# Side-chain swaps in a minibinder against a bacterial PUA-like domain protein

The binder covers a surface rich in arginine and lysine, spread over strands, loops and a helical segment, with aromatic and aliphatic side chains lying among the charges. This surface belongs to the target, a bacterial rRNA small subunit methyltransferase F RNA-binding PUA-like domain-containing protein. All structures and binding effects described here are computed, not measured.

Target sequence: MPVSPELRQQIIDFYAQQFGIPESFLDGLLIETNKEEVWGATGSLLPGIYSARAVGLRICRNFHGGFKPTSVFLAALGPLVSRSRIDVELDDLRSLLMGQRIAYSGSEAGYVALVYQGDILGCGRCHDGKLHALIPTGRRRELLEILAPHL

Starting minibinder, 94 residues: SKEKKAFEILAKIADEMLDVMREKGADEKYINIAEKIRDKIKNAKDYDKKMMKEIERDFNYFKDLLMRRDLRMFADLEDYFQDVQMVADDFYSL

In silico complex, binder last:
Amino acid sequence: MPVSPELRQQIIDFYAQQFGIPESFLDGLLIETNKEEVWGATGSLLPGIYSARAVGLRICRNFHGGFKPTSVFLAALGPLVSRSRIDVELDDLRSLLMGQRIAYSGSEAGYVALVYQGDILGCGRCHDGKLHALIPTGRRRELLEILAPHL
Amino acid sequence: SKEKKAFEILAKIADEMLDVMREKGADEKYINIAEKIRDKIKNAKDYDKKMMKEIERDFNYFKDLLMRRDLRMFADLEDYFQDVQMVADDFYSL
Repeated sequence: MPVSPELRQQIIDFYAQQFGIPESFLDGLLIETNKEEVWGATGSLLPGIYSARAVGLRICRNFHGGFKPTSVFLAALGPLVSRSRIDVELDDLRSLLMGQRIAYSGSEAGYVALVYQGDILGCGRCHDGKLHALIPTGRRRELLEILAPHL
Repeated sequence: SKEKKAFEILAKIADEMLDVMREKGADEKYINIAEKIRDKIKNAKDYDKKMMKEIERDFNYFKDLLMRRDLRMFADLEDYFQDVQMVADDFYSL
């Protein structure tokens, strides 16, 4: 389960390059793998070995030679995410949460942080002139319910 | 070839889904569906857009079935369905 030094550095580099996350922030994480899942926890958050691991956060998946960030980790990183941010307006957000792909003419490519009113809601992907959300279906349904009263 | 690699990745995704399903005690009906999809991928003679579209459709049918009948199992497998869609999207851009 312990991540190799090489894999650890690859994960750190991915987040630094794709999202602008300072390497020093990730140096403080205990990073472990379970198959293709990558988990991170701070050693100072909780007492006891089992408790710290039990409250760890999935930070990405090692997807066949690449890394797929999790929506929950991007949201937790929040203001530390300085690159690959896409601000979406309400109509586009609603479309993305409903599972639709929307036209995207900007310069971002690959995995992105979806931002609404300053908050990171989760991960998206830019591919072939389109943007779509990678936010889990359960969370998308929750967000749509929250947004419906404002419409 | 890049096309063949995409099909090899899809087969691996299907195998990983089956491992999760067996670990979680999935209904044999669902295991049989996933096994048929995996076998179709592994037995593909041509690595073309028609075959990729058939495989994508089979995965989407399975995804929709789980969303209707077993939302817990869908949540356990959702990452893999996303992986399939990403592989298919990349394949269509080749």

The binder makes most of its contacts through helix 4, whose acidic residues D79, D83, D89 and D90 face the target's R58, R61, K68, R101 and R125. Helix 1 rests against the target's F63 and H64. Each mutant is made from and compared with the reference, the best design so far.

## 1. D90Q

D90Q is predicted to be severely damaging. In the reference, D90 on helix 4 forms a salt bridge with target R125, whereas the neutral glutamine only grazes R125 and H127. Binder Q82 also loses its hydrogen bond to the target's L134 backbone, and binder F74 and D79 lose packing. New salt bridges from binder E16 and D19 to target R61 and K35, respectively, apparently do not compensate.

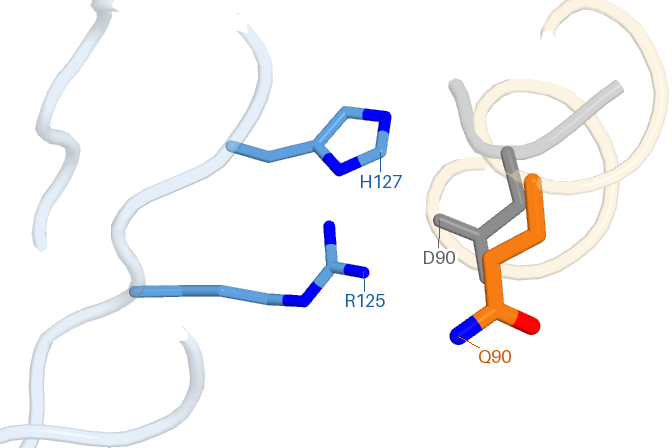
D90Q beside target R125 and H127, with the old side chain in gray, the new one in orange and target residues in blue. In every panel, a dashed line is a polar contact in that particular model; the text goes by what most predictions agree on, which may be fewer bonds.

## 2. S93H

The S93H mutant ranks lower than the reference. S93, near the end of helix 4, hydrogen-bonds to target H127, while histidine bonds to and lies against the neighboring D128. Binder D90 gains a hydrogen bond to H127, but the backbone of binder D89 loses its own. The larger side chain may disturb the fit around H127.

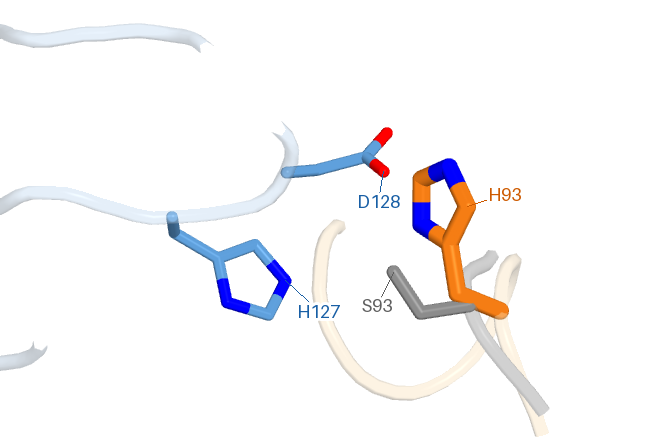
S93H with target H127 and D128.

## 3. Q82R

With Q82R, the modelled interaction gets weaker. Q82, midway along helix 4, hydrogen-bonds to target K68 and to the backbone of target L134, against which it also packs. Arginine keeps the L134 contacts but gives up K68 and brings a positive charge near target R58, probably a poor match for this basic patch.

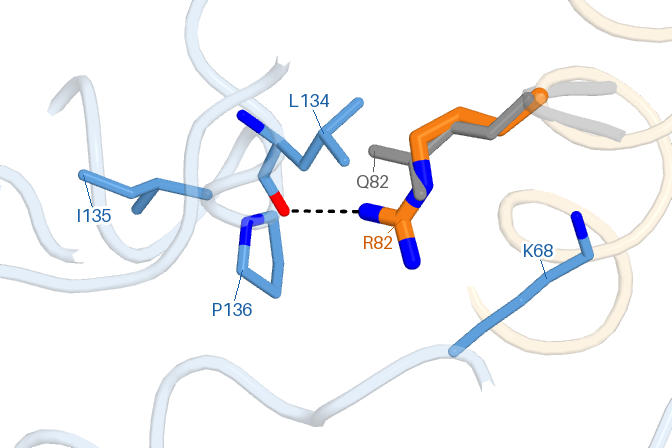
Q82R with target K68, L134, I135 and P136.

## 4. Q82I

Q82I is disfavored by the calculation. The isoleucine side chain cannot form hydrogen bonds and only brushes target L134, and binder F74 loses its contact with target T137. Arginine and isoleucine both forfeit the bond to target K68, which suggests that glutamine's ability to accept a hydrogen bond matters here.

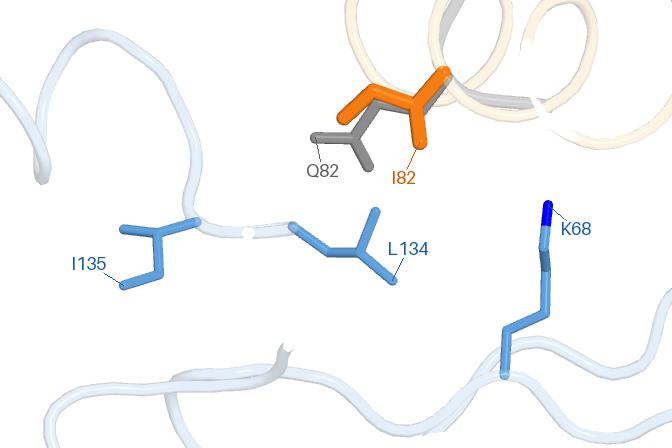
Q82I with target K68, L134 and I135.

## 5. D79Q

D79Q comes out behind in the prediction. D79 on helix 4 forms salt bridges with target R58 and R61. Glutamine still rests against R61 and hydrogen-bonds to R58, but a neutral amide seems an incomplete substitute for a negative charge beside these arginines.

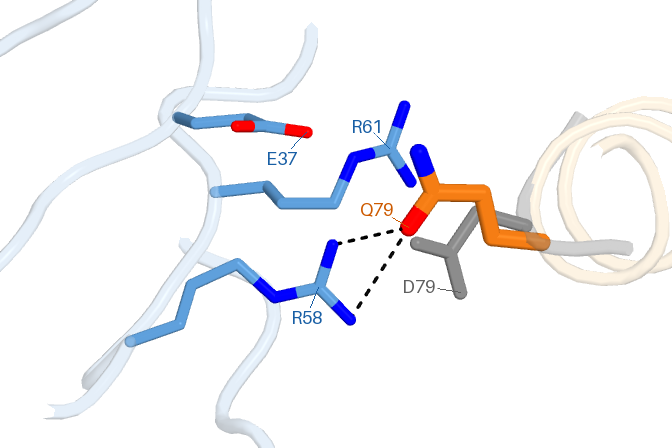
D79Q with target E37, R58 and R61.

## 6. D79F

The D79F mutant ranks far lower than the reference. The calculation cannot place it reliably on the target, so its contacts are unknown. A plausible cause is that phenylalanine removes the charge that pairs with target R58 and R61 and puts a bulky nonpolar ring in a polar site.

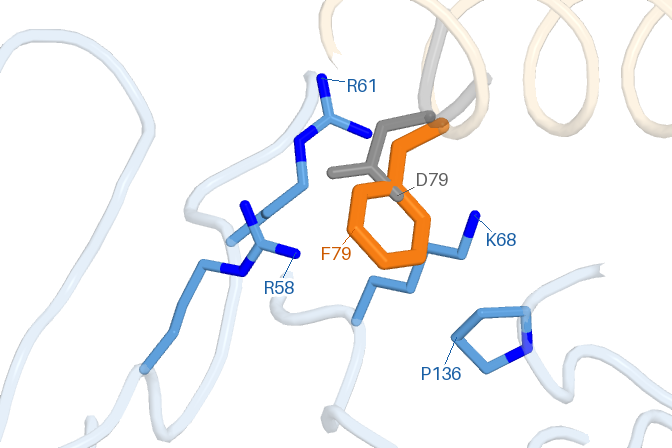
D79F with target R58, R61, K68 and P136.

## 7. S93Y

S93Y is predicted to be damaging. Tyrosine leans on target D128 and lacks serine's hydrogen bond to target H127. The bond from the binder's D89 backbone to H127 disappears too, as does packing by binder K12 and F74. Histidine causes the same losses at H127, so a small side chain appears to suit position 93.

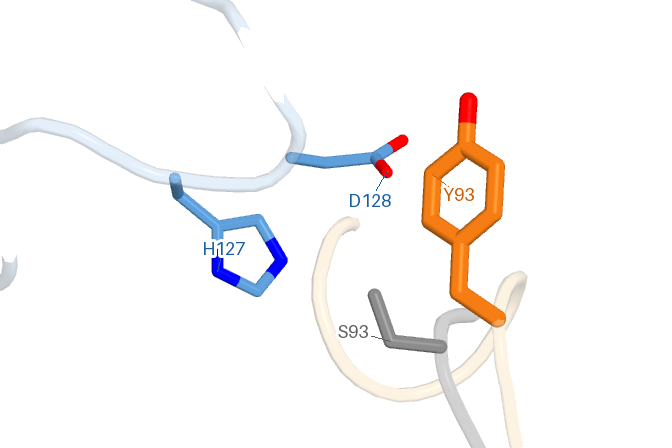
S93Y with target H127 and D128.

## 8. M86F

M86F weakens the modelled interaction. M86 on helix 4 sits among target K68, Y111 and R125, where an aromatic ring and the long stems of the basic residues offer nonpolar surface. Phenylalanine keeps these contacts and reaches target L134, but binder Q82 loses its hydrogen bond to the L134 backbone. The rigid ring may gain its extra contact at its neighbor's expense.

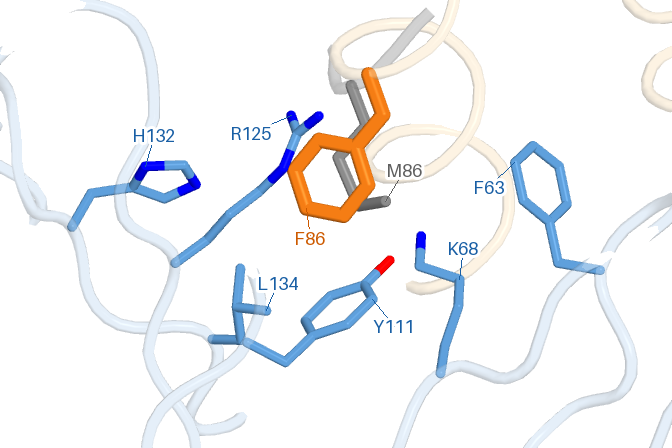
M86F with target F63, K68, Y111, R125, H132 and L134.

## 9. E78K

E78K is strongly disfavored by the calculation. E78 on helix 4 lies against target P136 and T137 and hydrogen-bonds to both the backbone and the side chain of T137. The lysine mutant has no dependable bound arrangement. T137 sits where a loop enters a helix, a setting that often suits a carboxylate, and lysine's charged amine cannot accept hydrogen bonds in its place.

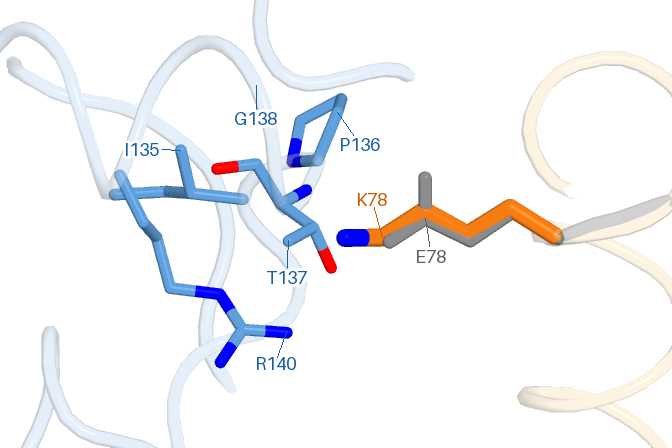
E78K, laid onto the reference's pose, with target I135, P136, T137, G138 and R140.

## 10. M86I

M86I is predicted to be advantageous, and this mutant becomes the reference. Isoleucine preserves methionine's contacts with target K68, Y111 and R125 and adds target F63. Since phenylalanine also adds a contact yet ranks lower, the benefit probably comes from shape: a compact, branched side chain fills the site without costing binder Q82 its hydrogen bond.

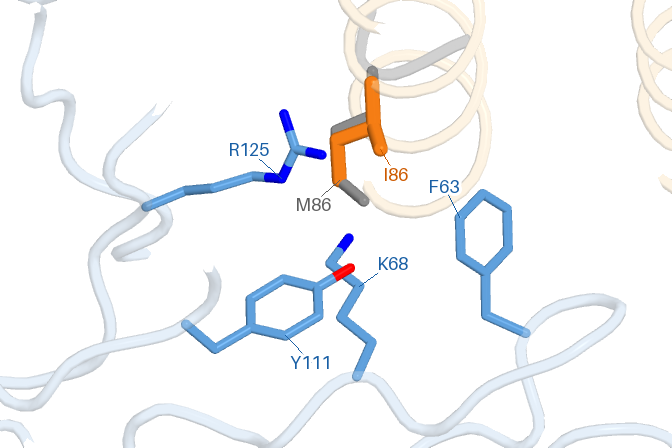
M86I with target F63, K68, Y111 and R125.

## 11. E78R

E78R, made on the reference carrying I86, comes out far behind in the prediction. No trustworthy placement emerges to show what replaces glutamate's contacts with target P136 and T137. Like lysine, arginine is long but positive and a hydrogen-bond donor, so reach alone seems insufficient.

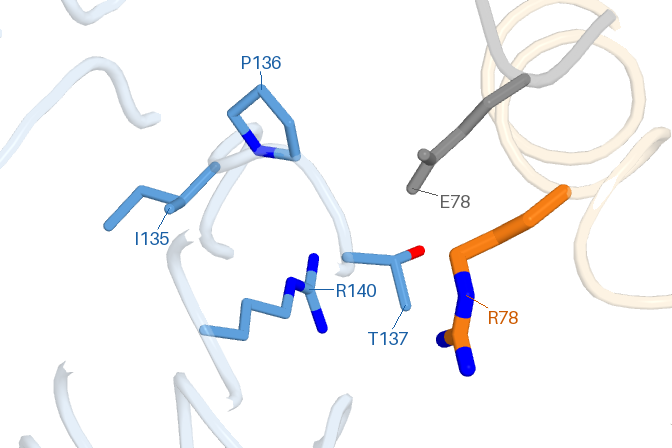
E78R with target I135, P136, T137 and R140.

## 12. K2E

K2E is predicted to be tolerated, ranking about level with the reference, and is not carried forward. Position 2 lies at the start of helix 1, where neither lysine nor glutamate makes lasting contact with the target. This probably explains why reversing the charge matters so little.

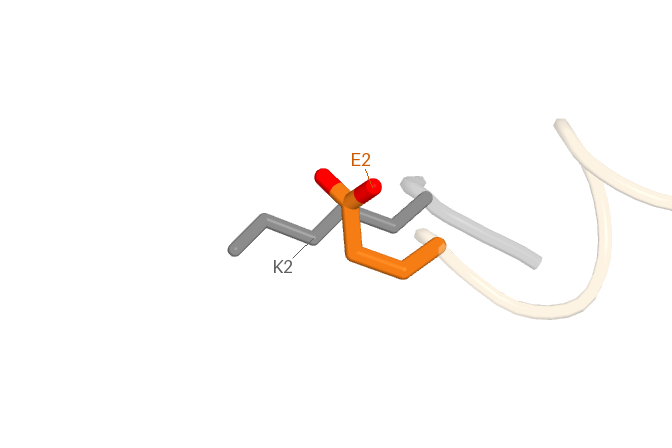
K2E, with no target residue near enough to be drawn.

## 13. D79W

With D79W, the modelled interaction gets much weaker. Tryptophan spreads over target R58, R61, K68 and T70, and its backbone hydrogen-bonds to K68, but aspartate's salt bridges are gone. Elsewhere, binder K12 and E16 gain salt bridges to target E36 and R61, respectively, while binder Y80 loses a hydrogen bond to E36. Together, the swaps at position 79 suggest that losing the charge is costly and that an aromatic replacement adds to the cost.

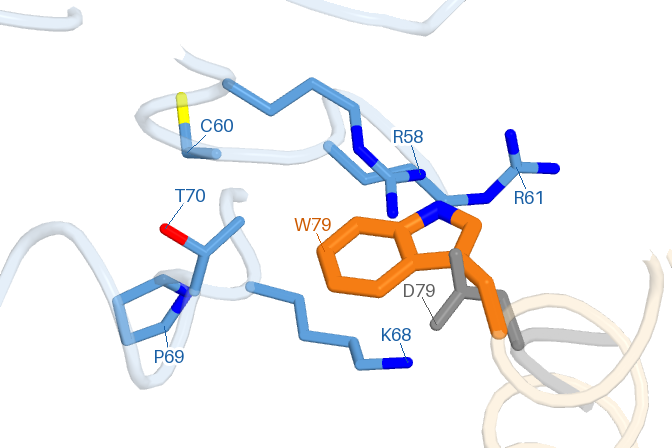
D79W with target R58, C60, R61, K68, P69 and T70.

## 14. E78N

E78N is predicted to be highly damaging. The mutant's position on the target is uncertain, so no new contacts can explain the result. Asparagine is shorter than glutamate and neutral, which suggests that the trouble at position 78 extends beyond positive charge to the loss of the carboxylate facing target T137.

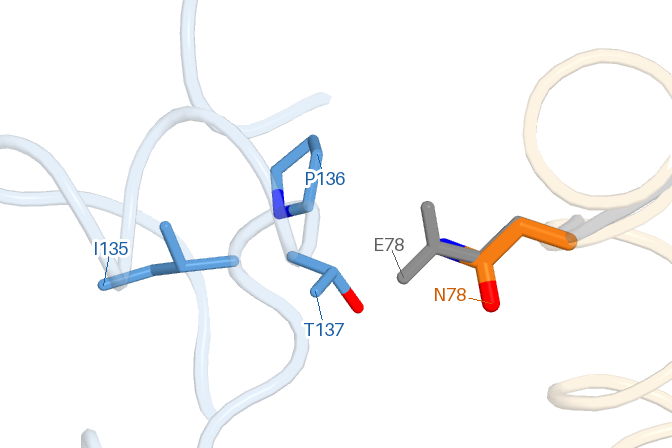
E78N, laid onto the reference's pose, with target I135, P136 and T137.

## 15. L71F

L71F comes out ahead in the prediction and joins M86I in the reference. L71, early in helix 4, only skims target R141, whereas phenylalanine packs against both T137 and R141. Aromatic rings can lie favorably along arginine side chains, and this one probably fills space that leucine leaves open.

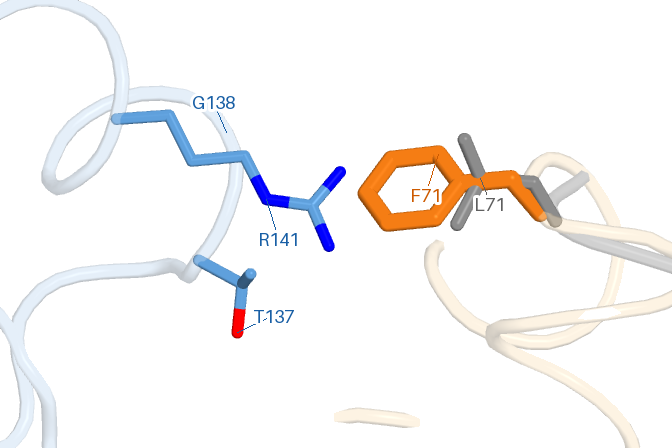
L71F with target T137, G138 and R141.

## 16. E78D

E78D ranks lower than the updated reference and is not kept. Aspartate retains the hydrogen bonds to target T137 but loses the packing against P136 and T137. Other contacts shift as well: binder I86 reaches target L134, for example, while binder Y80 loses its bond to target E36. The penalty is milder than for the other swaps here, suggesting that the carboxylate matters most and that glutamate's extra methylene improves the fit.

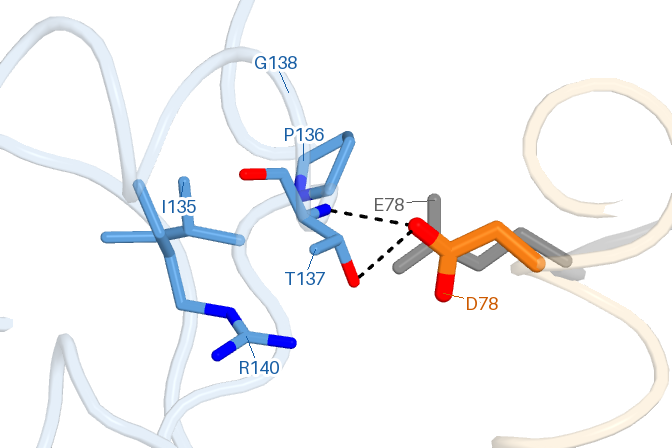
E78D with target I135, P136, T137, G138 and R140.

## The resulting design

The best design is L71F/M86I, which ranks far higher than the starting design in the prediction.

Final sequence: SKEKKAFEILAKIADEMLDVMREKGADEKYINIAEKIRDKIKNAKDYDKKMMKEIERDFNYFKDLLMRRDFRMFADLEDYFQDVQIVADDFYSL

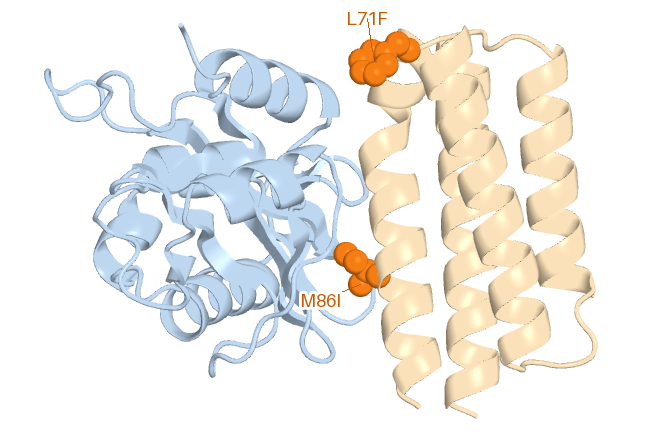
The whole final complex, with the target in pale blue, the binder in pale orange and the L71F/M86I side chains as orange spheres.

## What the target wants from a binder

The predictions favor an acidic helix 4 with well-fitted nonpolar side chains among its charges. The most sensitive binder positions tested are E78, which needs a carboxylate long enough to both bond with and pack against target T137, and D79 and D90, whose negative charges meet target arginines. Glutamine is preferred at 82, linking target K68 and L134, and a small serine at 93, beside target H127. Binder D83 and D89 also form modelled salt bridges, but no swap tests them.

The predicted gains come from packing: a branched isoleucine at 86 that reaches target F63, and a phenylalanine at 71 against target T137 and R141. The calculation disfavors removing the negative charge at 78, 79 or 90, shortening the acid at 78, placing arginine or isoleucine at 82, and putting rings at 79, 86 or 93, even where they touch more of the target.